Student: What surface of the target does this nanobody cover? The target is the probable chemoreceptor glutamine deamidase CheD from Acetobacter.

Target sequence: MLDADTILVTQGEMCISADPKIIIRTLVGSCIAACMFDSEAKIGGMNHFLLPDGSGISAASRLSYGFHAMECLINGLVKQGARKSNLCCKLFGGANIRSSLGDIGTRNAQFATDFLNSEGIPCVGASLGGDRGRKIRFWPVIGKAQQFMICDDFLLNHELETAKKDLLRRQNSAVQEVEFF

Starting nanobody: DVQLVESGGGLVQPGGSLRLSCAASGFTFSNYIMGWFRQAPGKEREFIGAIGAGTSFVYYADSEQGRFTISRDNSKNTLYLQMNSLRPEDTAVYYCAKINPPRGYDESKEELFYWGQGTLVTVSS

Backbone model:
């Protein structure tokens, strides 16, 4: 299904690469994908995280996921040769897919934006908010990203991994206008 | 063993300022996210904010009104909370916390935190 040079990143995972053949991809709804890169060192990486809902001590628990995801990405990039002062980032996700979950996507997006601002890391591209999921492809060496919006049917079924595996079958469907790469 | 010892609490007039310190030992301080909490009499423990391990990012709880500043000095293994414009409702025991990396989304909250003993702050005229 996936070729050897395409790496899927899911919730709680991170991938860093300096290999120009590698493409990192993910699927985000209310979660955040942060695509961070140093174009001079020719290295980049992607994480995928969310802040679970909650208050009080549960809010502090939730923040550990976001802090951990972002710090591990920065530290991992620096450890592999990036300079923090050269890092740029592109942010995707933060959709509010289900009204019963409140503004969880918005809060995830705000956390990521505030984090980058505080660290002095330019956000050089963003697609945040809305009510649809996103399929993301990221070329870590050159910092290129592509986004495709996903219709609600795919999100409700939680079958985007299966739908990617069925890309040929989906492309032959006359009723769908969702594109995958 | 992990130890967190808060200090700097005491009695202060409304509108005053205090600086709390948290001395850390038993772990590599610079590798961990650190946080401040407080617990007022008869209330549940309330999150104030957290500061990153390898970054300068500080996240403050939504209820924070810009009067508190969290900082750390890794060379002294010390976490700080600067509190300004104190009000009687800030009266509480203030706790330092070591925040561990999560292992999963259903992980126990107790596995994420290591707590200090707390220091009492009383704001009264």
């Amino acid at each position: 299904m996936l070729d050897a040079d395409t790496i899927l990143v899911t919730q709680g995972e991170m991938c860093i690469s300096a290999d120009p053949k590698i493409i990192i991809r993910t699927l985000v709804g209310s979660c955040i994908a942060a695509c961070m890169f140093d174009s001079e060192a020719k290295i980049g990486g992607m994480n995928h995280f969310l802040l679970p809902d909650g208050s009080g001590i549960s809010a502090a628990s939730r923040l550990s996921y976001g802090f951990h995801a972002m710090e591990c990405l920065i530290n991992g990039l620096v450890k592999q040769g990036a300079r923090k002062s050269n890092l740029c980032c592109k942010l995707f996700g933060g959709a509010n897919i289900r009204s019963s979950l409140g503004d969880i996507g918005t809060r995830n997006a705000q956390f990521a934006t505030d984090f980058l601002n505080s660290e002095g890391i330019p956000c050089v591209g963003a697609s945040l908010g809305g009510d649809r999921g996103r399929k993301i492809r990221f070329w870590p060496v050159i910092g290129k990203a592509q986004q495709f919006m996903i219709c609600d049917d795919f999100l409700l079924n939680h079958e985007l991994e299966t739908a990617k595996k069925d890309l040929l079958r989906r492309q032959n469907s006359a009723v769908q206008e969702v594109e995958f790469f | 063993d992990v130890q967190l010892v808060e200090s700097g609490g005491g009695l202060v007039q409304p509108g005053g300022s205090l600086r709390l310190s948290c001395a850390a030992s038993g772990f590599t301080f610079s590798n961990y996210i650190m946080g401040w909490f407080r617990q007022a009499p008869g209330k549940e423990r309330e999150f104030i904010g957290a500061i990153g391990a390898g970054t300068s990012f500080v996240y403050y709880a939504d209820s924070e009104q810009g009067r508190f500043t969290i900082s750390r000095d890794n060379s002294k293994n010390t976490l700080y909370l600067q509190m300004n414009s104190l009000r009687p409702e800030d009266t509480a025991v203030y706790y330092c916390a070591k925040i561990n990396p999560p292992r999963g989304y259903d992980e126990s909250k107790e596995e994420l935190f290591y707590w200090g003993q707390g220091t009492l702050v009383t704001v009264s005229s």

Tutor: It covers a mostly helical patch and the loops beside it, where aromatic rings lie among small residues and glutamates. Every statement here about structure or binding rests on computation, not experiment. Numbering runs sequentially along each chain, without an antibody scheme. Each mutant is built on and compared with the baseline, the best design so far.

Student: What does G104Y+F113E do in CDR3?

Tutor: The modelled interface deteriorates. In the baseline, the binder's G104 makes a backbone hydrogen bond to target Y65, and F113 rests against target I57, A60 and S61. The mutant cannot be placed reliably, and either swap could be responsible.

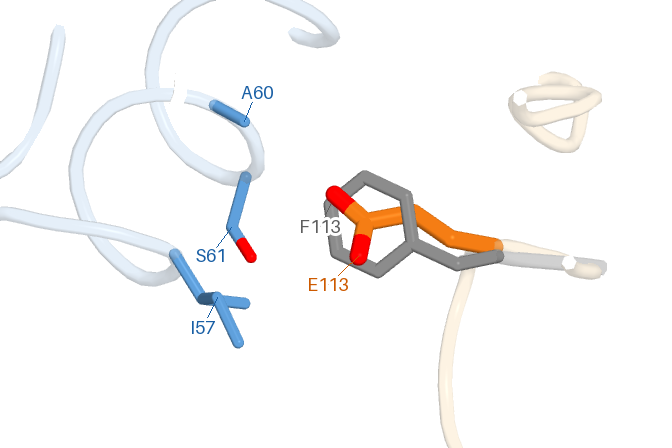
F113E laid onto the baseline pose near target I57, A60 and S61, with the old side chain gray, the new one orange and target residues blue. The close-ups each come from a single predicted structure, whose polar contacts are dashed; the discussion ignores those that don't recur across predictions.

Student: And F113N alone?

Tutor: It comes out behind in the prediction, with no dependable binding arrangement. Asparagine is smaller and more polar than phenylalanine, so it probably cannot replace the ring against target I57, A60 and S61.

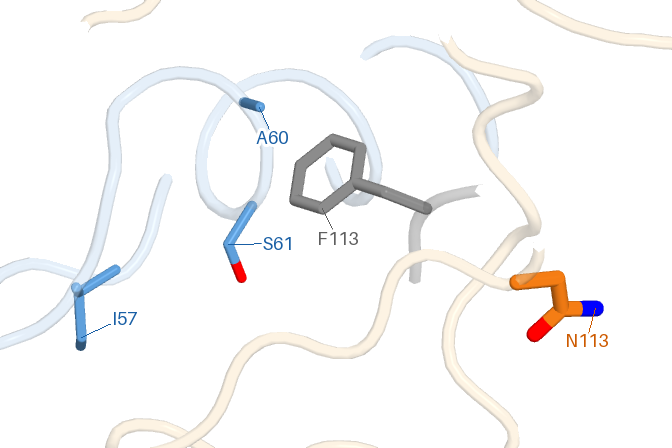
F113N beside target I57, A60 and S61.

Student: How about F57Y+Y105K, in CDR2 and CDR3?

Tutor: The prediction is about level, so the baseline stays. The binder's Y57 keeps the old ring's contacts with target F67, F111, D114, F115 and S118, and the backbone hydrogen bond to E119. K105 gives up the tyrosine's packing against target Q11 and Y65.

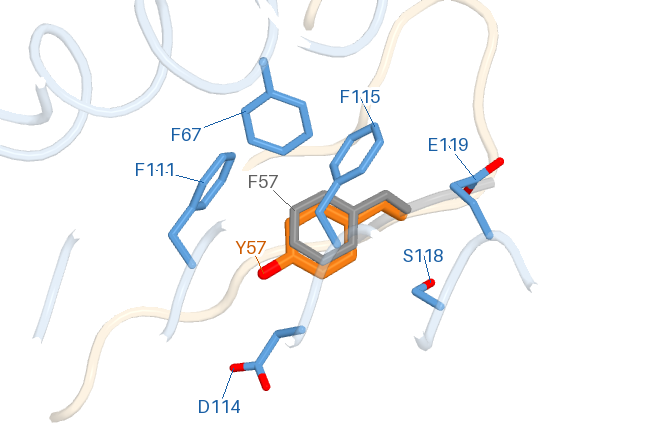
F57Y among target F67, F111, D114, F115, S118 and E119.

Student: What happens with Y105E?

Tutor: The modelled interface holds roughly steady, and the swap is not kept. Glutamate finds no lasting partner, so the tyrosine's contacts with target Q11 and Y65 seem to contribute little.

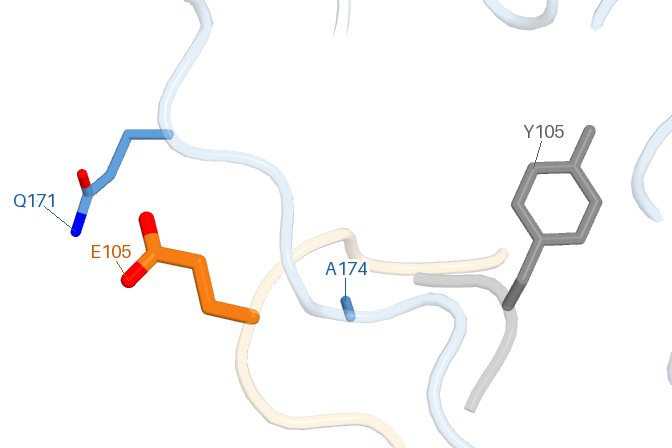
Y105E near target Q171 and A174, with the old binder laid onto the new pose.

Student: What about A53K+F57N, both in CDR2?

Tutor: This pair falls behind in the prediction. Beforehand, the binder's A53 makes a backbone hydrogen bond to target E71, and F57 sits among the target's phenylalanines; afterwards, the placement is uncertain. Asparagine may suit that oily patch poorly, or lysine may crowd the loop.

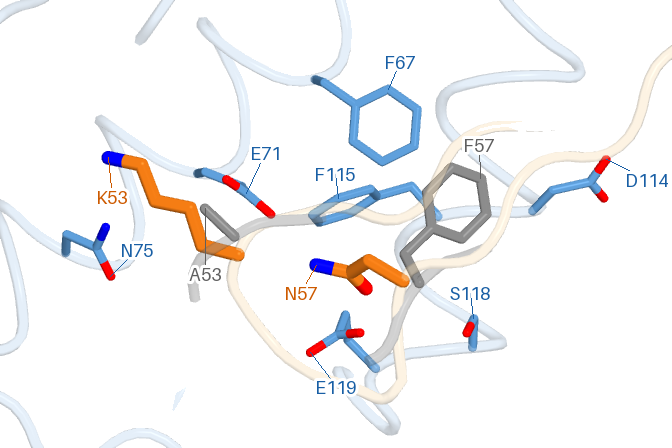
A53K+F57N laid onto the baseline pose near target F67, E71, F115 and E119.

Student: And F57L+Y59R in the same loop?

Tutor: The modelled interface deteriorates, leaving no trustworthy pose. Both original rings touch target F67 and F111, and the binder's Y59 also reaches target L63. Leucine offers no flat face, and arginine brings charge to a nonpolar surface, so either could hurt.

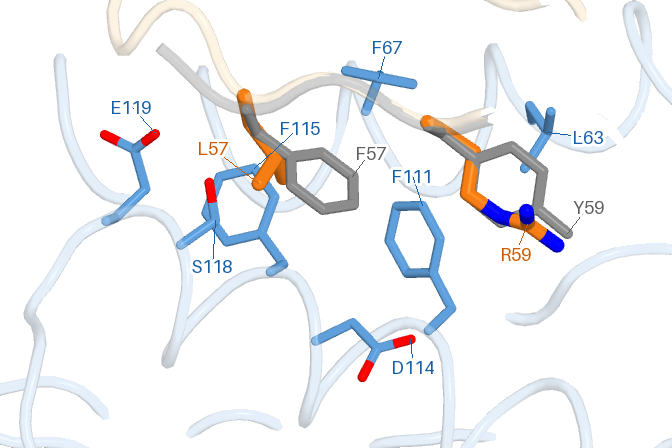
F57L+Y59R laid onto the baseline pose near target L63, F67, F111 and F115.

Student: How does P102Q+Y105I fare in CDR3?

Tutor: It comes out behind in the prediction, with its docking unresolved. The binder's P102 originally nestles against target S64, Y65 and H68. Since position 105 accepts other swaps, losing the rigid proline is the likelier cause, though it is not isolated here.

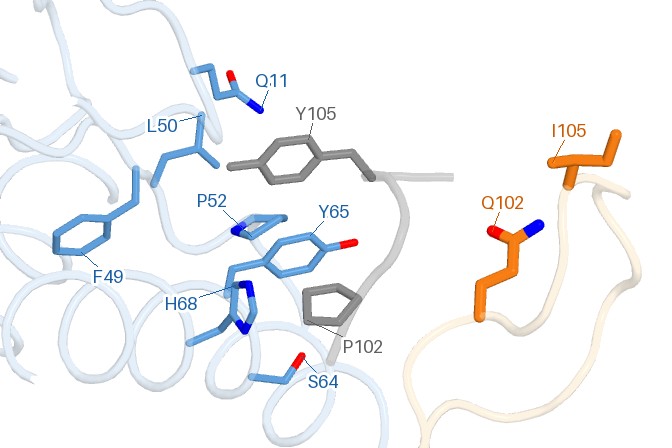
P102Q+Y105I laid onto the baseline pose near target Q11, S64, Y65 and H68.

Student: What comes of A53Y+S56G in CDR2?

Tutor: The modelled interface deteriorates, and no convincing complex emerges. In the baseline, the binder's A53 bonds to target E71, while S56 makes backbone and side-chain hydrogen bonds to target E119. Glycine removes the hydroxyl and may loosen the loop; tyrosine may be too large.

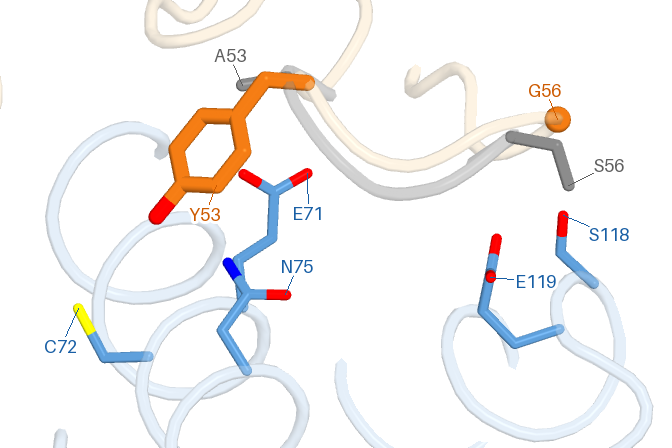
A53Y+S56G laid onto the baseline pose near target E71, N75 and E119.

Student: What about G54F+N100S, in CDR2 and CDR3?

Tutor: The modelled interface improves, and both swaps enter the baseline. The binder's G54 only grazes target E71, whereas F54 packs against E71 and N75 and makes a backbone hydrogen bond to E71. Binder T55 gains such a bond too, although Y59 leaves target F67. Position 100 merely trades a faint touch on target S64 for one on H68. The added ring looks like the main contributor, but neither swap appears alone.

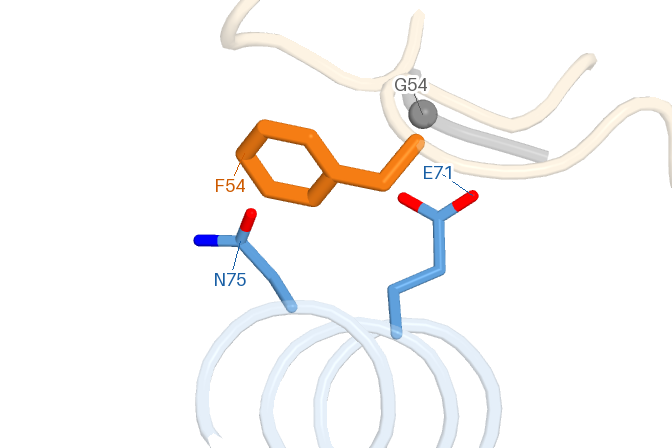
G54F beside target E71 and N75.

Student: And F57L+Y59W?

Tutor: The prediction puts it far behind, without a settled pose. In this baseline, the binder's F57 meets target F67, F111, F115 and S118, and Y59 meets target L63 and F111. Both replacements are hydrophobic, which suggests that shape matters here as well as oiliness.

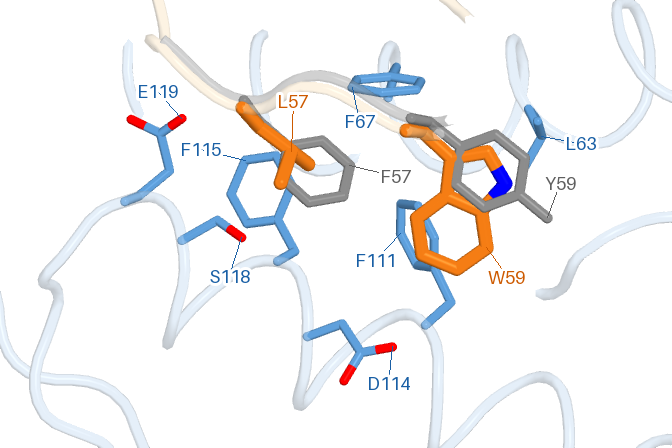
F57L+Y59W near target L63, F67, F111 and F115.

Student: What does G52I do in CDR2?

Tutor: The modelled interface deteriorates sharply. The binder's G52 just brushes target F67 and E71, and with isoleucine the nanobody has no reliable placement. There may be no room for a branched side chain, or the loop may need glycine's backbone freedom.

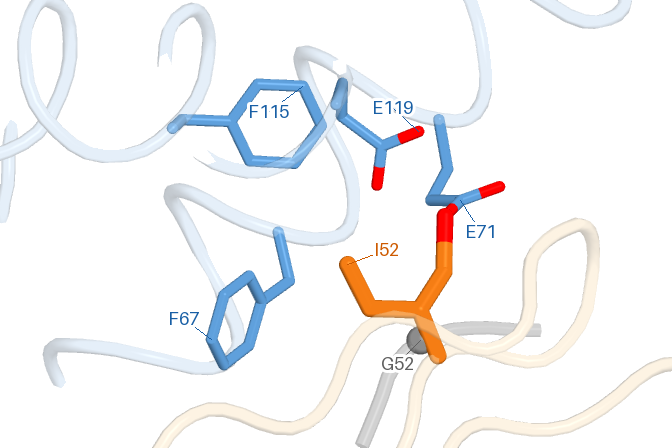
G52I near target F67, E71, F115 and E119.

Student: How about K109D in CDR3?

Tutor: It comes out ahead in the prediction and joins the baseline. Lysine has no consistent partner, while aspartate hydrogen bonds to target S58, although the binder's P102 slips off target S64. A short carboxylate is a good acceptor for a serine, which plausibly explains the gain.

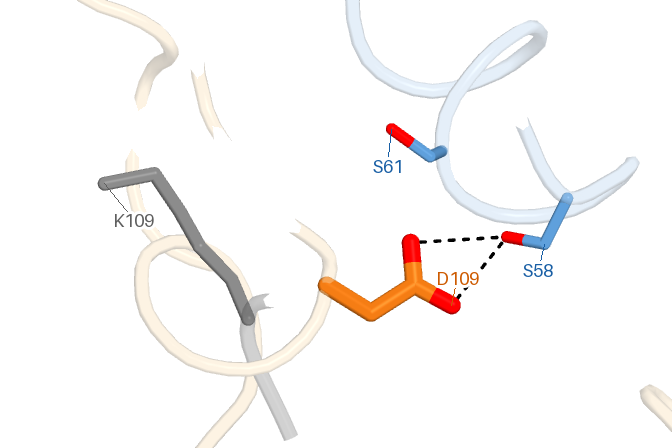
K109D beside target S58 and S61.

Student: What happens with I51D+P102F, in CDR2 and CDR3?

Tutor: The modelled interface deteriorates greatly. The binder's F102 keeps target Y65 but loses H68. Its neighbours shift too: G104 loses its bond to target Y65, and Y105 leaves target L50 and Y65 for Q171, suggesting a rearranged loop. Position 51 skims target F67 either way, but aspartate there could disturb the nanobody's own packing.

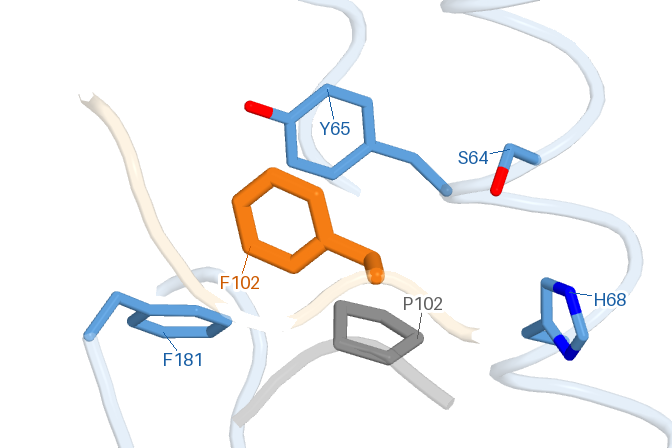
P102F near target S64, Y65, H68 and F181.

Student: And F54T+P102L?

Tutor: That mutant lands far behind in the prediction. The binder's T54 keeps the backbone bond to target E71 and adds a hydrogen bond to N75, but the ring's packing is gone. L102 holds target Y65 without H68, and binder I33 loses target H68 and E71. Every mutant replacing P102 fares poorly, though each carries a second swap.

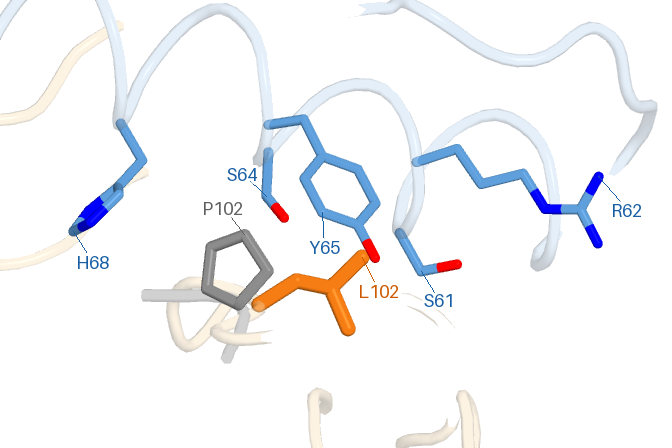
P102L near target S64, Y65 and H68.

Student: What does G104H+D106G do in CDR3?

Tutor: With this pair the modelled interface improves, and both swaps carry forward. The binder's H104 keeps the backbone hydrogen bond to target Y65. G106 forms another where aspartate hardly made contact, and binder E107 joins in. Binder D109 also gains a bond to target S61, while Y105 stops packing against target Y65. Glycine may let the backbone turn toward the target, but histidine's share is unknown.

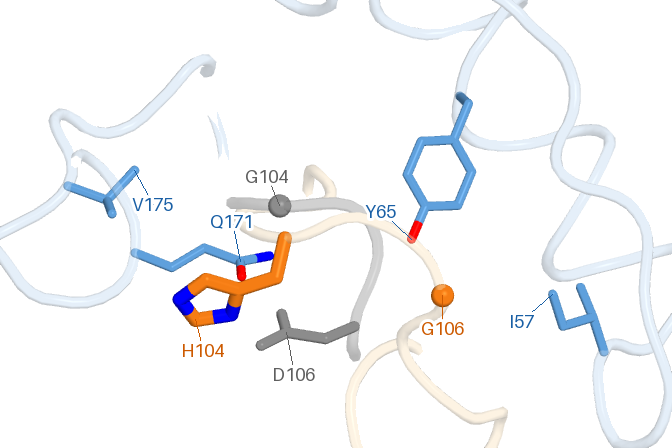
G104H+D106G near target I57, Y65, Q171 and V175, with the old binder laid onto the new pose.

Student: How does N31Y fare in CDR1?

Tutor: It comes out behind in the prediction. Neither residue engages the target steadily, so the contacts do not explain the loss.

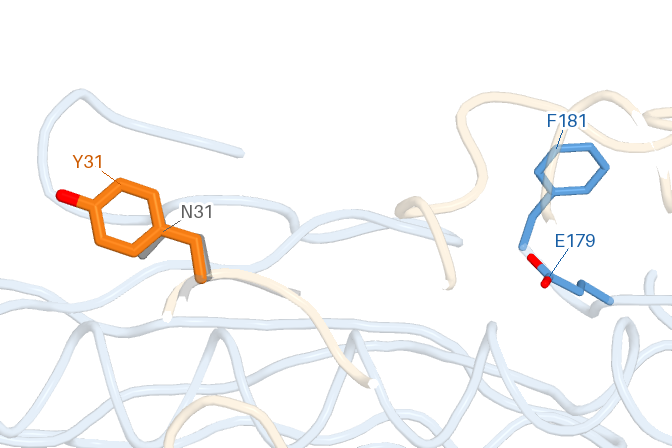
N31Y with target E179 and F181.

Student: And R103Y in CDR3?

Tutor: The modelled interface deteriorates. Neither arginine nor tyrosine has a stable partner on the target, but the binder's I33 loses target H68. The effect may be indirect, and its cause is unclear.

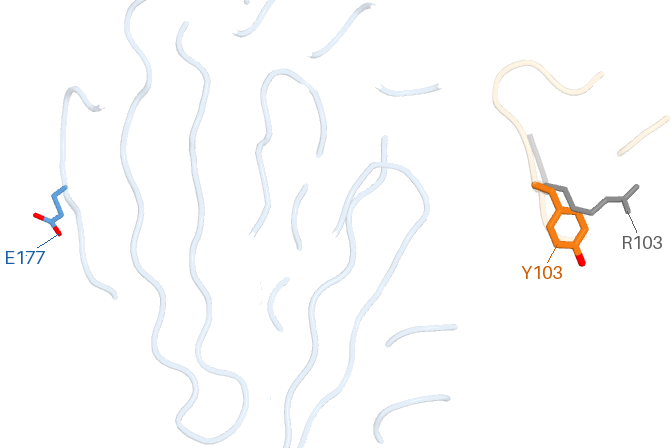
R103Y with target E177.

Student: What about S108A+F113S, also in CDR3?

Tutor: It falls far behind in the prediction. The binder's S108 loses a light touch on target S61, and position 113 lets go of target A60 and S61. Binder I33 also loses target H68 and E71, and A50 loses target F67. New contacts from binder F57, Y59 and Y105, to target D114, F67 and Q11 respectively, do not compensate. Given F113N, the missing ring is the stronger suspect.

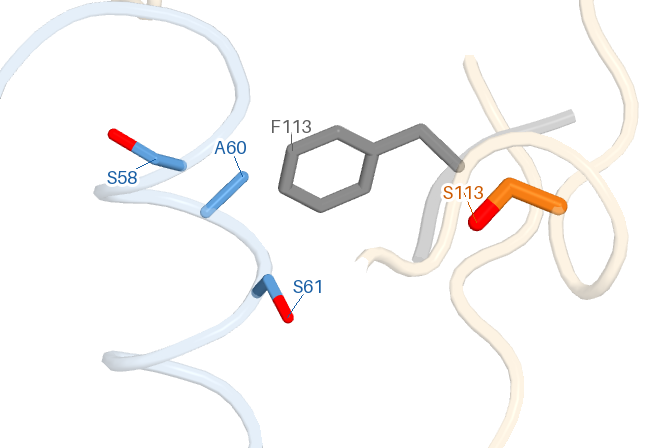
F113S beside target S58, A60 and S61.

Student: Which design ranks highest overall?

Tutor: The one carrying G54F+N100S+G104H+D106G+K109D, which comes out far ahead of the start in the prediction and has a confidently modelled interface.

Its sequence: DVQLVESGGGLVQPGGSLRLSCAASGFTFSNYIMGWFRQAPGKEREFIGAIGAFTSFVYYADSEQGRFTISRDNSKNTLYLQMNSLRPEDTAVYYCAKISPPRHYGESDEELFYWGQGTLVTVSS

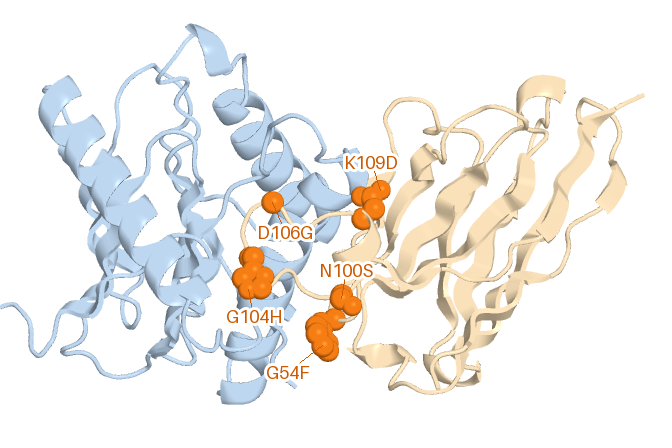
The whole final complex, with the target pale blue, the binder pale orange and side chains that differ from the start as orange spheres.

Student: So what does this target want from a binder?

Tutor: In CDR2, the predictions favor an aromatic ring at 57 against target F67, F111 and F115, with tyrosine at 59 beside target L63. They favor glycine at 52 and, on paired evidence, phenylalanine at 54 over target E71 and N75. The binder's A53, T55 and S56 supply hydrogen bonds to target E71 and E119, while I33 in CDR1 covers target F67, H68 and E71.

In CDR3, they favor proline at 102 against target Y65 and H68, a backbone that can bond to Y65, as with the binder's H104 and G106, and aspartate at 109 for target S58 and S61. Phenylalanine at 113 covers target A60 and S61, and the binder's framework F37 and F47 also meet that alanine. Binder position 105 tolerates either charge in the starting background.

The predictions argue against a bulky branch at 52, a polar residue at 113, and tyrosine at 31 or 103. Less certainly, since those swaps always come in pairs, they also argue against enlarging 53, removing the ring at 57 or replacing the proline at 102.